Biochemist: The target is dihydropteroate synthase: MSCDGTSTRSSTRPASAHCSAASESSPPWRRRREASLPGGSVQPVFKLMGIVNVTPDSFSDGGTFDSSGAAIAHAQGLIAEGAQIVDVGGESTRPGAEPVGVDAELRRVLPVIEAIDGAQISIDTMKLEVARAAVGAGATLVNDVTAFRHDPGMAAFVAEHDLDCCLMHMLGEPRTMQADPRYEDVVSDVKAFLHDRLAFAVREGVKEERILLDPGFGFGKTLEHNLELLRRIGELTALGRPVVVGVSRKSFIGRITGRDVASRAVGTAAANVLAYERGARVFRVHDVAVTGDALAIANATLPPLCSHPTTTPTTTRRT

The starting design is a 64-residue minibinder: MRKLTKKERQNLRVFKAFLAMYKADGGRMTRQPEGVRDWLKRRSSPEFFADLERRFAEFVKKNR

Structure prediction before any mutation:
Amino acid sequence: MSCDGTSTRSSTRPASAHCSAASESSPPWRRRREASLPGGSVQPVFKLMGIVNVTPDSFSDGGTFDSSGAAIAHAQGLIAEGAQIVDVGGESTRPGAEPVGVDAELRRVLPVIEAIDGAQISIDTMKLEVARAAVGAGATLVNDVTAFRHDPGMAAFVAEHDLDCCLMHMLGEPRTMQADPRYEDVVSDVKAFLHDRLAFAVREGVKEERILLDPGFGFGKTLEHNLELLRRIGELTALGRPVVVGVSRKSFIGRITGRDVASRAVGTAAANVLAYERGARVFRVHDVAVTGDALAIANATLPPLCSHPTTTPTTTRRT
Amino acid sequence: MRKLTKKERQNLRVFKAFLAMYKADGGRMTRQPEGVRDWLKRRSSPEFFADLERRFAEFVKKNR
């Protein structure tokens, strides 16, 4: 499997082209050449999508704080840690979360999106009105946890504006999805769903190379479903699009490790390394530096990109 | 001159929010300060940025 030409392998190999400009104090995995998830062939082997939740309880420690200022500082910190994408959301999709109106969601995300720079900006929303305004403010990726099901006009909007998108599997709705989720085979069912959503998006004019697919860890899934998805995540790569892994700090990690949400960075990194080795390529995380370090180690152990021998060398030698 | 622009007011809010985050993390951040610093530098006059840099250095020293 060393010969694959994946879009994420190798800017690390030809480092000699920018030799004298590099500083030894620069983080080794932060590359100036590849700052976003492009549709092109030259990109890092993996992408880090840093999570920026702009909700009243995301950046306060029990009191009201300037959420916009904190979110901007947080985003710039994640970018410095190596996030190529920052995913900005103003509405929680946690089980039992209260819905948020369009105006409130916009007040939360727009000041943040307008101010941050240095990475691709993803808007985490299922609402077309929010996506439209966020794109006007600088977002270029729509991350829709409903996979274009909440507003069918979202796919046409993404196509019209030539945007990247991420389509996630979720069984049911955020308020009720964890009550009693059931599948025949969770991996096959998620794969079939994502295949249908991919086909729908392409039919609506979204360029296939701009679509990412997310199995939706923790979205309408039991502990056993999440473990099976992680074990068999490689089967989703057969859909032909990059797989996004969103396991960061989720409750199923805590059920395995016994650790509170603030102490799940190591469990998250371990799950992401396993997913990476099984073919996942985009990692939606809170702890960008920790995951980046873990994936850098995993990446260093991957076989090099497959290349055809240029010619068979002769048995004679010369200097 | 003493009146902050809209951008300077935003930059100051971001700076103060970062100081609170840095303190809450116990000063363990190593790369986030560089990211916030670079963002503030790109958006600030040299004088405004120099003042923020002094404030951060003093904050770090006091919270060591």

Where does it sit?

Structural biologist: Mainly along one target helix. Binder helix 1 lays V14, A17, F18 and M21 over target G69, A70, I72, A73 and H74, while helix 2 reaches target Q76, G77 and E81 and nearby A115 and D117. All structures and binding outcomes here are computed, not measured.

Biochemist: Call the best design so far the parent. Does A17K/M21F/G35F make it stick better?

Structural biologist: Binder A17 rests on target G69 and A70, M21 meets A70 and H74, and G35 grazes Q76 and A80. No, predicted binding is far worse, with no reliable placement. Larger side chains may crowd the target helix, but no single mutation can be blamed.

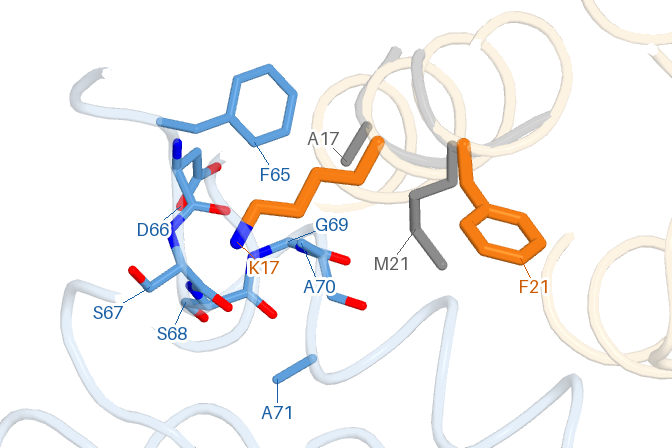
A17K and M21F overlaid on the parent's pose near target G69 and A70, with old side chains gray, new ones orange and target residues blue. The close-ups each come from a single predicted structure, whose polar contacts are dashed; a bond that most other predictions lack is treated as absent in the text.

Biochemist: How does R31F change affinity?

Structural biologist: Binder R31 lies against target E81 and hydrogen-bonds to its backbone. The mutation probably lowers affinity, by the predictions. Phenylalanine only brushes target R31, G77 and E81, the pose shifts, and binder Q32 loses its hydrogen bond to E81. Losing these polar links plausibly explains the drop.

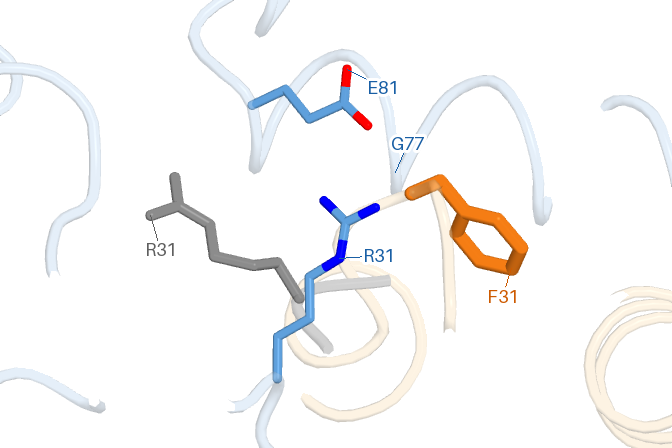
Binder R31F near target R31, G77 and E81, with the parent overlaid on the new pose.

Biochemist: Where does V14W/W39K/R42Y stand relative to the parent?

Structural biologist: Binder V14 covers target G69, I72 and A73. W39 lies on target I72 and Q76 and hydrogen-bonds to the A115 backbone, while R42 pairs with target D117. The design is predicted far behind, without a convincing pose. Crowding at 14 or losing the ring at 39 could be responsible, though neither is isolated.

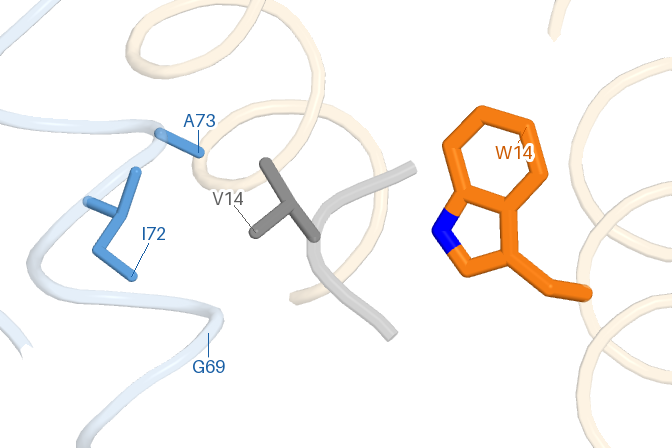
V14W overlaid on the parent's pose beside target G69, I72 and A73.

Biochemist: Would Q10L outcompete the parent?

Structural biologist: Binder Q10 skims target I72, P111 and A115. Yes, the prediction suggests it would, so Q10L is kept. Leucine still only brushes I72 and A115, while binder M21 gains contact with target A73. A nonpolar side chain may suit this greasy patch, though the contacts explain little.

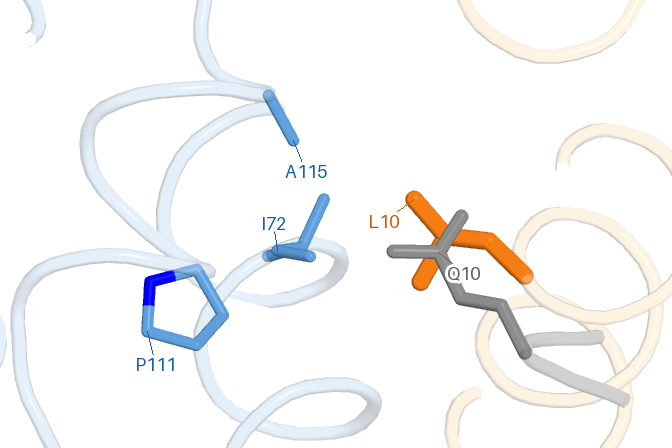
Q10L beside target I72, P111 and A115.

Biochemist: Does Q32R improve affinity?

Structural biologist: Binder Q32 touches target G77 and E81, hydrogen-bonding to the latter. Yes, predicted affinity improves, and Q32R joins the parent. Arginine keeps both neighbours and forms a salt bridge with E81, a likely source of the gain. The pose also shifts: binder L10 settles on target I72 and W39 on A115, while binder A17 and F18 lose packing.

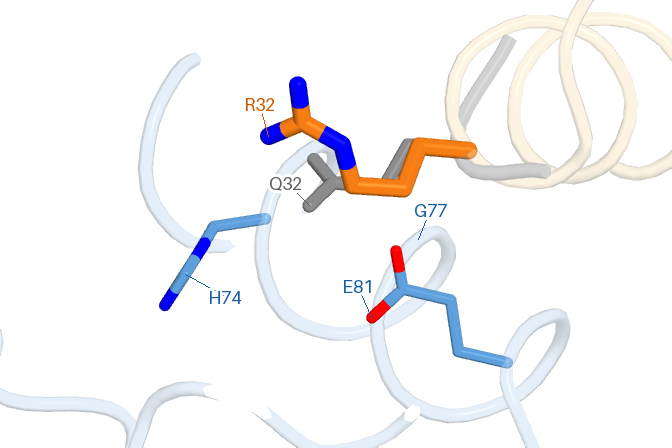
Q32R beside target H74, G77 and E81.

Biochemist: Does R42D give the target a stronger partner?

Structural biologist: Binder R42 forms a salt bridge with target D117. No, an equivalent one is predicted, so the parent stays. Aspartate makes no lasting contact, while binder A17 regains target A70. The bridge appears dispensable.

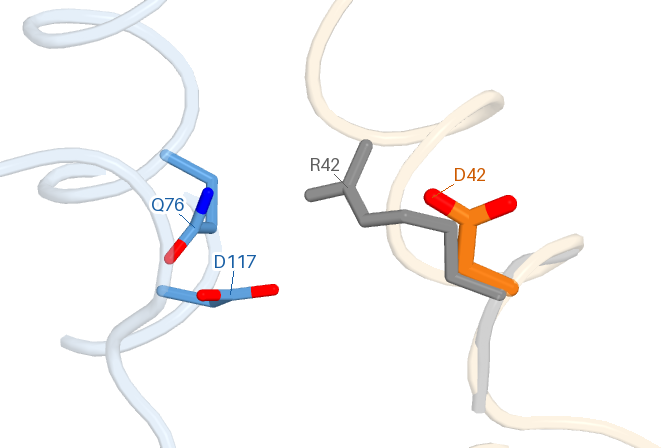
R42D with target Q76 and D117.

Biochemist: Does V36N make the binder stick better?

Structural biologist: Binder V36 sits against target A73. No, modelled binding is much worse, and no dependable pose emerges. Asparagine probably puts a polar amide against a methyl group that cannot satisfy its hydrogen bonds.

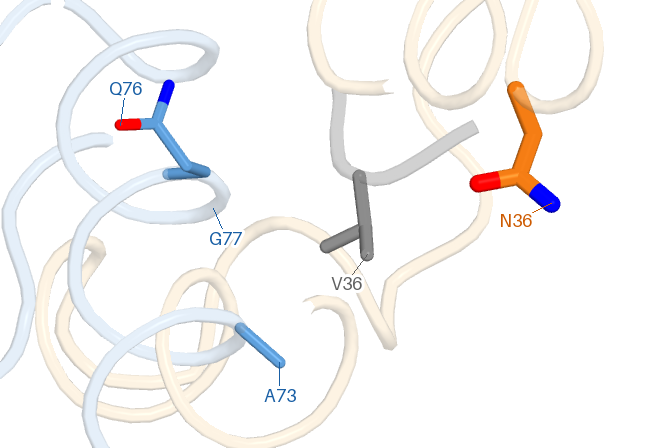
V36N overlaid on the parent's pose near target A73, Q76 and G77.

Biochemist: How does V14I/A17S/R32I change affinity?

Structural biologist: Binder V14 contacts target G69, I72 and A73, A17 lightly touches G69, A70 and A73, and R32 bridges to E81. Predicted affinity falls sharply, leaving the placement uncertain. Isoleucine cannot keep that salt bridge, and the other mutations may disturb a close fit, but their effects are inseparable.

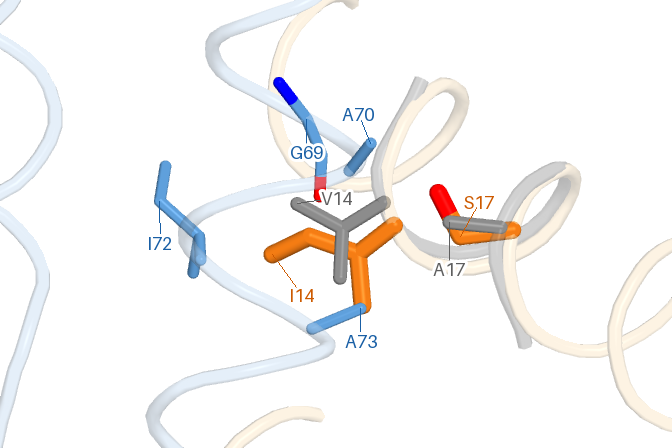
V14I and A17S overlaid on the parent's pose near target G69, A70, I72 and A73.

Biochemist: Where does R43Q stand?

Structural biologist: Binder R43 just reaches target E114, A115 and D117. The design is predicted level with the parent and is not kept. Glutamine hydrogen-bonds to D117, perhaps gaining little over bonding to water.

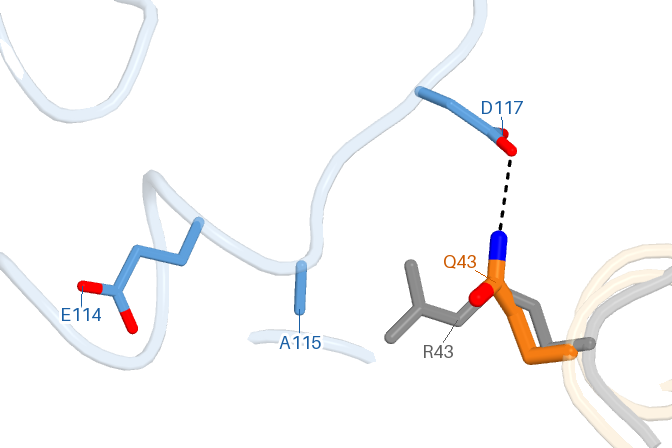
R43Q beside target E114, A115 and D117.

Biochemist: Would A17H/R31L/R42Y outcompete the parent?

Structural biologist: Binder A17 grazes target G69, A70 and A73, binder R31 now only skims A80, E81 and A289, and R42 pairs with D117. No, it is expected to lose badly, with no credible pose. Histidine may be too large for position 17, although the other mutations could contribute.

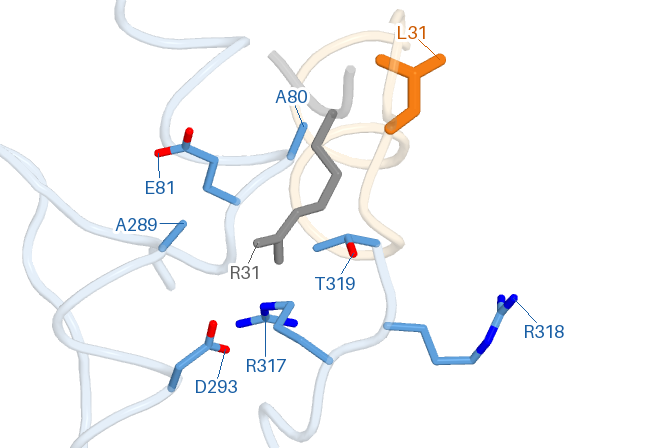
R31L overlaid on the parent's pose near target A80, E81 and A289.

Biochemist: Does R13Y/P33T/K61E improve affinity?

Structural biologist: Binder R13, originally paired with target D66, now only brushes D66 and G69. Binder P33 and K61 have no regular target contact. Yes, computed affinity improves, and all three carry forward. Tyrosine lies against target T64, F65 and D66, and binder K6, R9 and L10 gather around F65, although binder R32 loses its salt bridge. T33 and E61 make no stable contact. Packing around the target loop is the likeliest explanation, but no design tests R13Y alone.

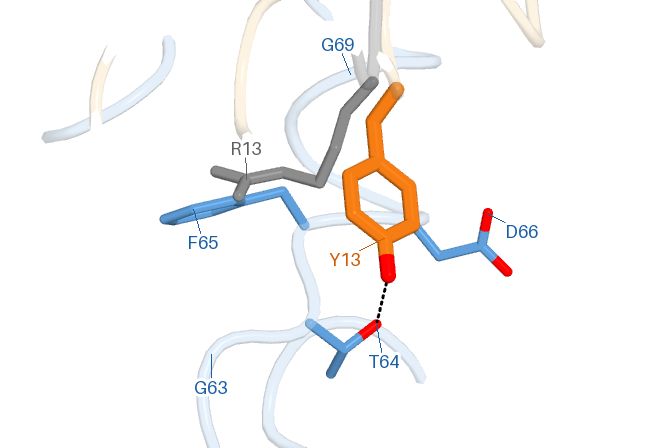
R13Y beside target G63, T64, F65, D66 and G69.

Biochemist: Does D38E make a stronger partner than this new parent?

Structural biologist: Binder D38 has no consistent contact with the target. No, the two are predicted to be equivalent, so D38 stays. Glutamate finds no partner either, presumably why its extra length changes little.

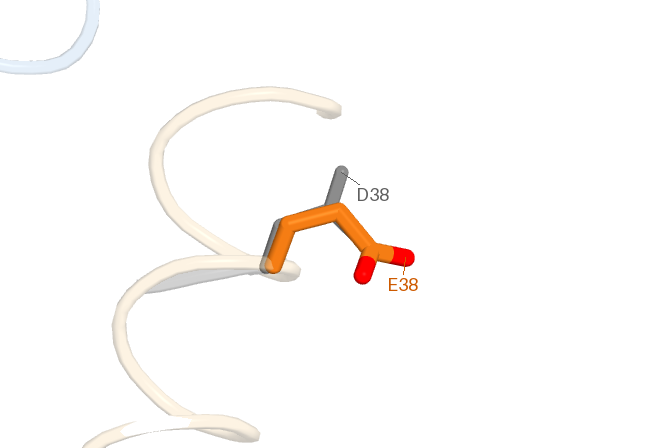
D38E, with no target residue near enough to draw.

Biochemist: Does R43E make it stick better?

Structural biologist: Binder R43 now rests on target A115. No, predicted binding stays roughly where it was, and the parent stands. Glutamate brings a like charge near target D117, a repulsion that water may screen.

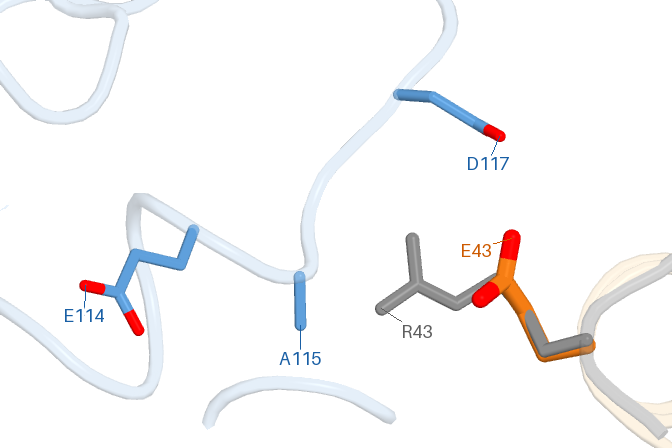
R43E beside target E114, A115 and D117.

Biochemist: How does V36A change affinity?

Structural biologist: Binder V36 still contacts target A73. Modelled affinity is about unchanged, and valine stays. Alanine also reaches A73, though binder W39 loses its packing against target A115. A smaller nonpolar side chain seems sufficient.

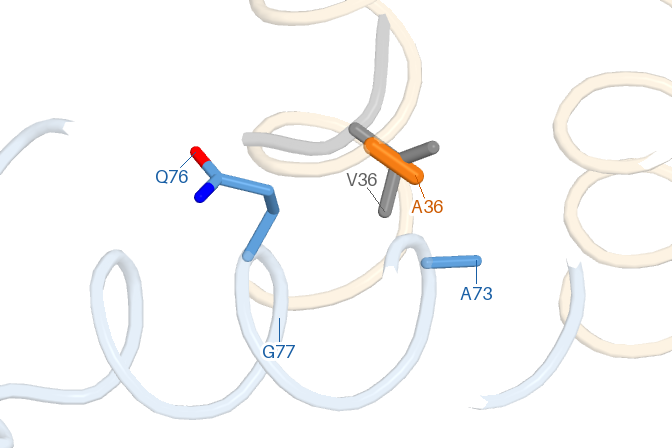
V36A beside target A73, Q76 and G77.

Biochemist: Where does V36R stand?

Structural biologist: It replaces the same valine facing target A73. It is predicted far behind the parent, with no trustworthy placement. Taken with asparagine and alanine, this suggests a snug spot that accepts small nonpolar groups and rejects polar or bulky charged ones.

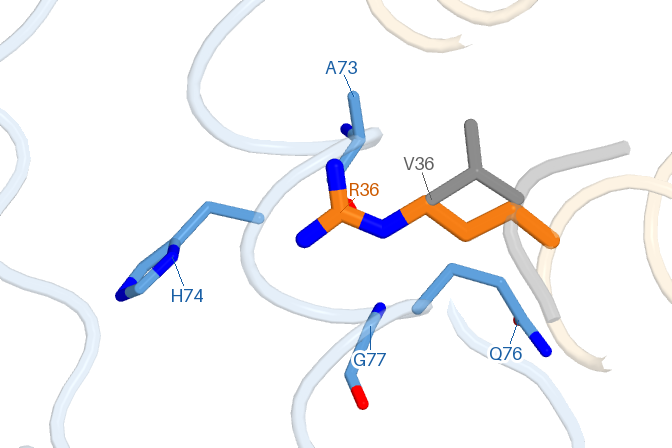
V36R overlaid on the parent's pose near target A73, H74, Q76 and G77.

Biochemist: Does R43K give the target a stronger partner?

Structural biologist: Binder R43 leans on target A115. No, an equivalent one is expected, so arginine remains. Lysine forms a salt bridge with target D117, yet positive, neutral and negative residues all fare alike here, suggesting that this charge matters little.

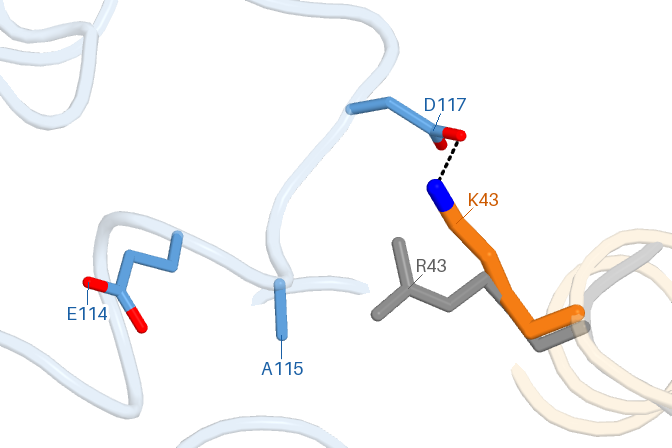
R43K beside target E114, A115 and D117.

Biochemist: Which design is best overall?

Structural biologist: The one carrying Q10L/R13Y/Q32R/P33T/K61E, which has a confidently modelled interface and is predicted to bind far better than the start. Its sequence is: MRKLTKKERLNLYVFKAFLAMYKADGGRMTRRTEGVRDWLKRRSSPEFFADLERRFAEFVEKNR

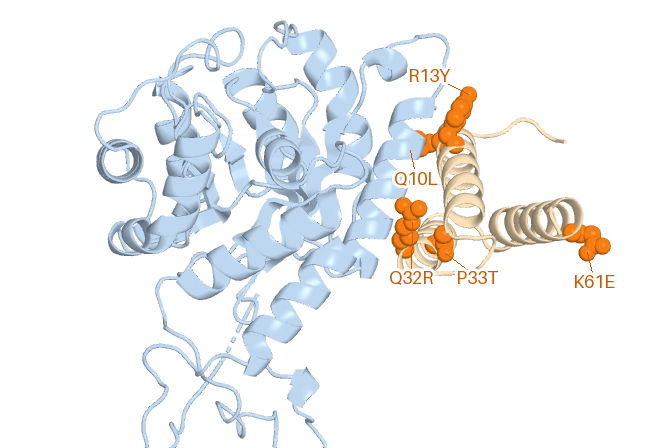
The whole final complex, target pale blue and binder pale orange, with side chains that differ from the start as orange spheres.

Biochemist: So what does this target want from a binder?

Structural biologist: The predictions favor a close, nonpolar fit around target G69, I72 and A73. Binder L10, V14, M21 and V36 supply it, with valine or alanine acceptable at 36. Binder W39 spans target I72, Q76 and A115 and hydrogen-bonds to the A115 backbone.

At one end, the favored design surrounds target F65 with binder K6, R9, L10 and the aromatic Y13, while R9 bonds to the target G63 backbone and binder K16 pairs with target D66. At the other, facing target E81, the predictions prefer arginine to phenylalanine at binder 31 and to glutamine at 32. Binder 38, 42 and 43 tolerate the mutations tried, and salt bridges to target D117 seem to add little.

The predictions argue against asparagine or arginine at binder 36. They also suggest caution about enlarging 14 or 17 or replacing W39, though that evidence comes only from combined mutations.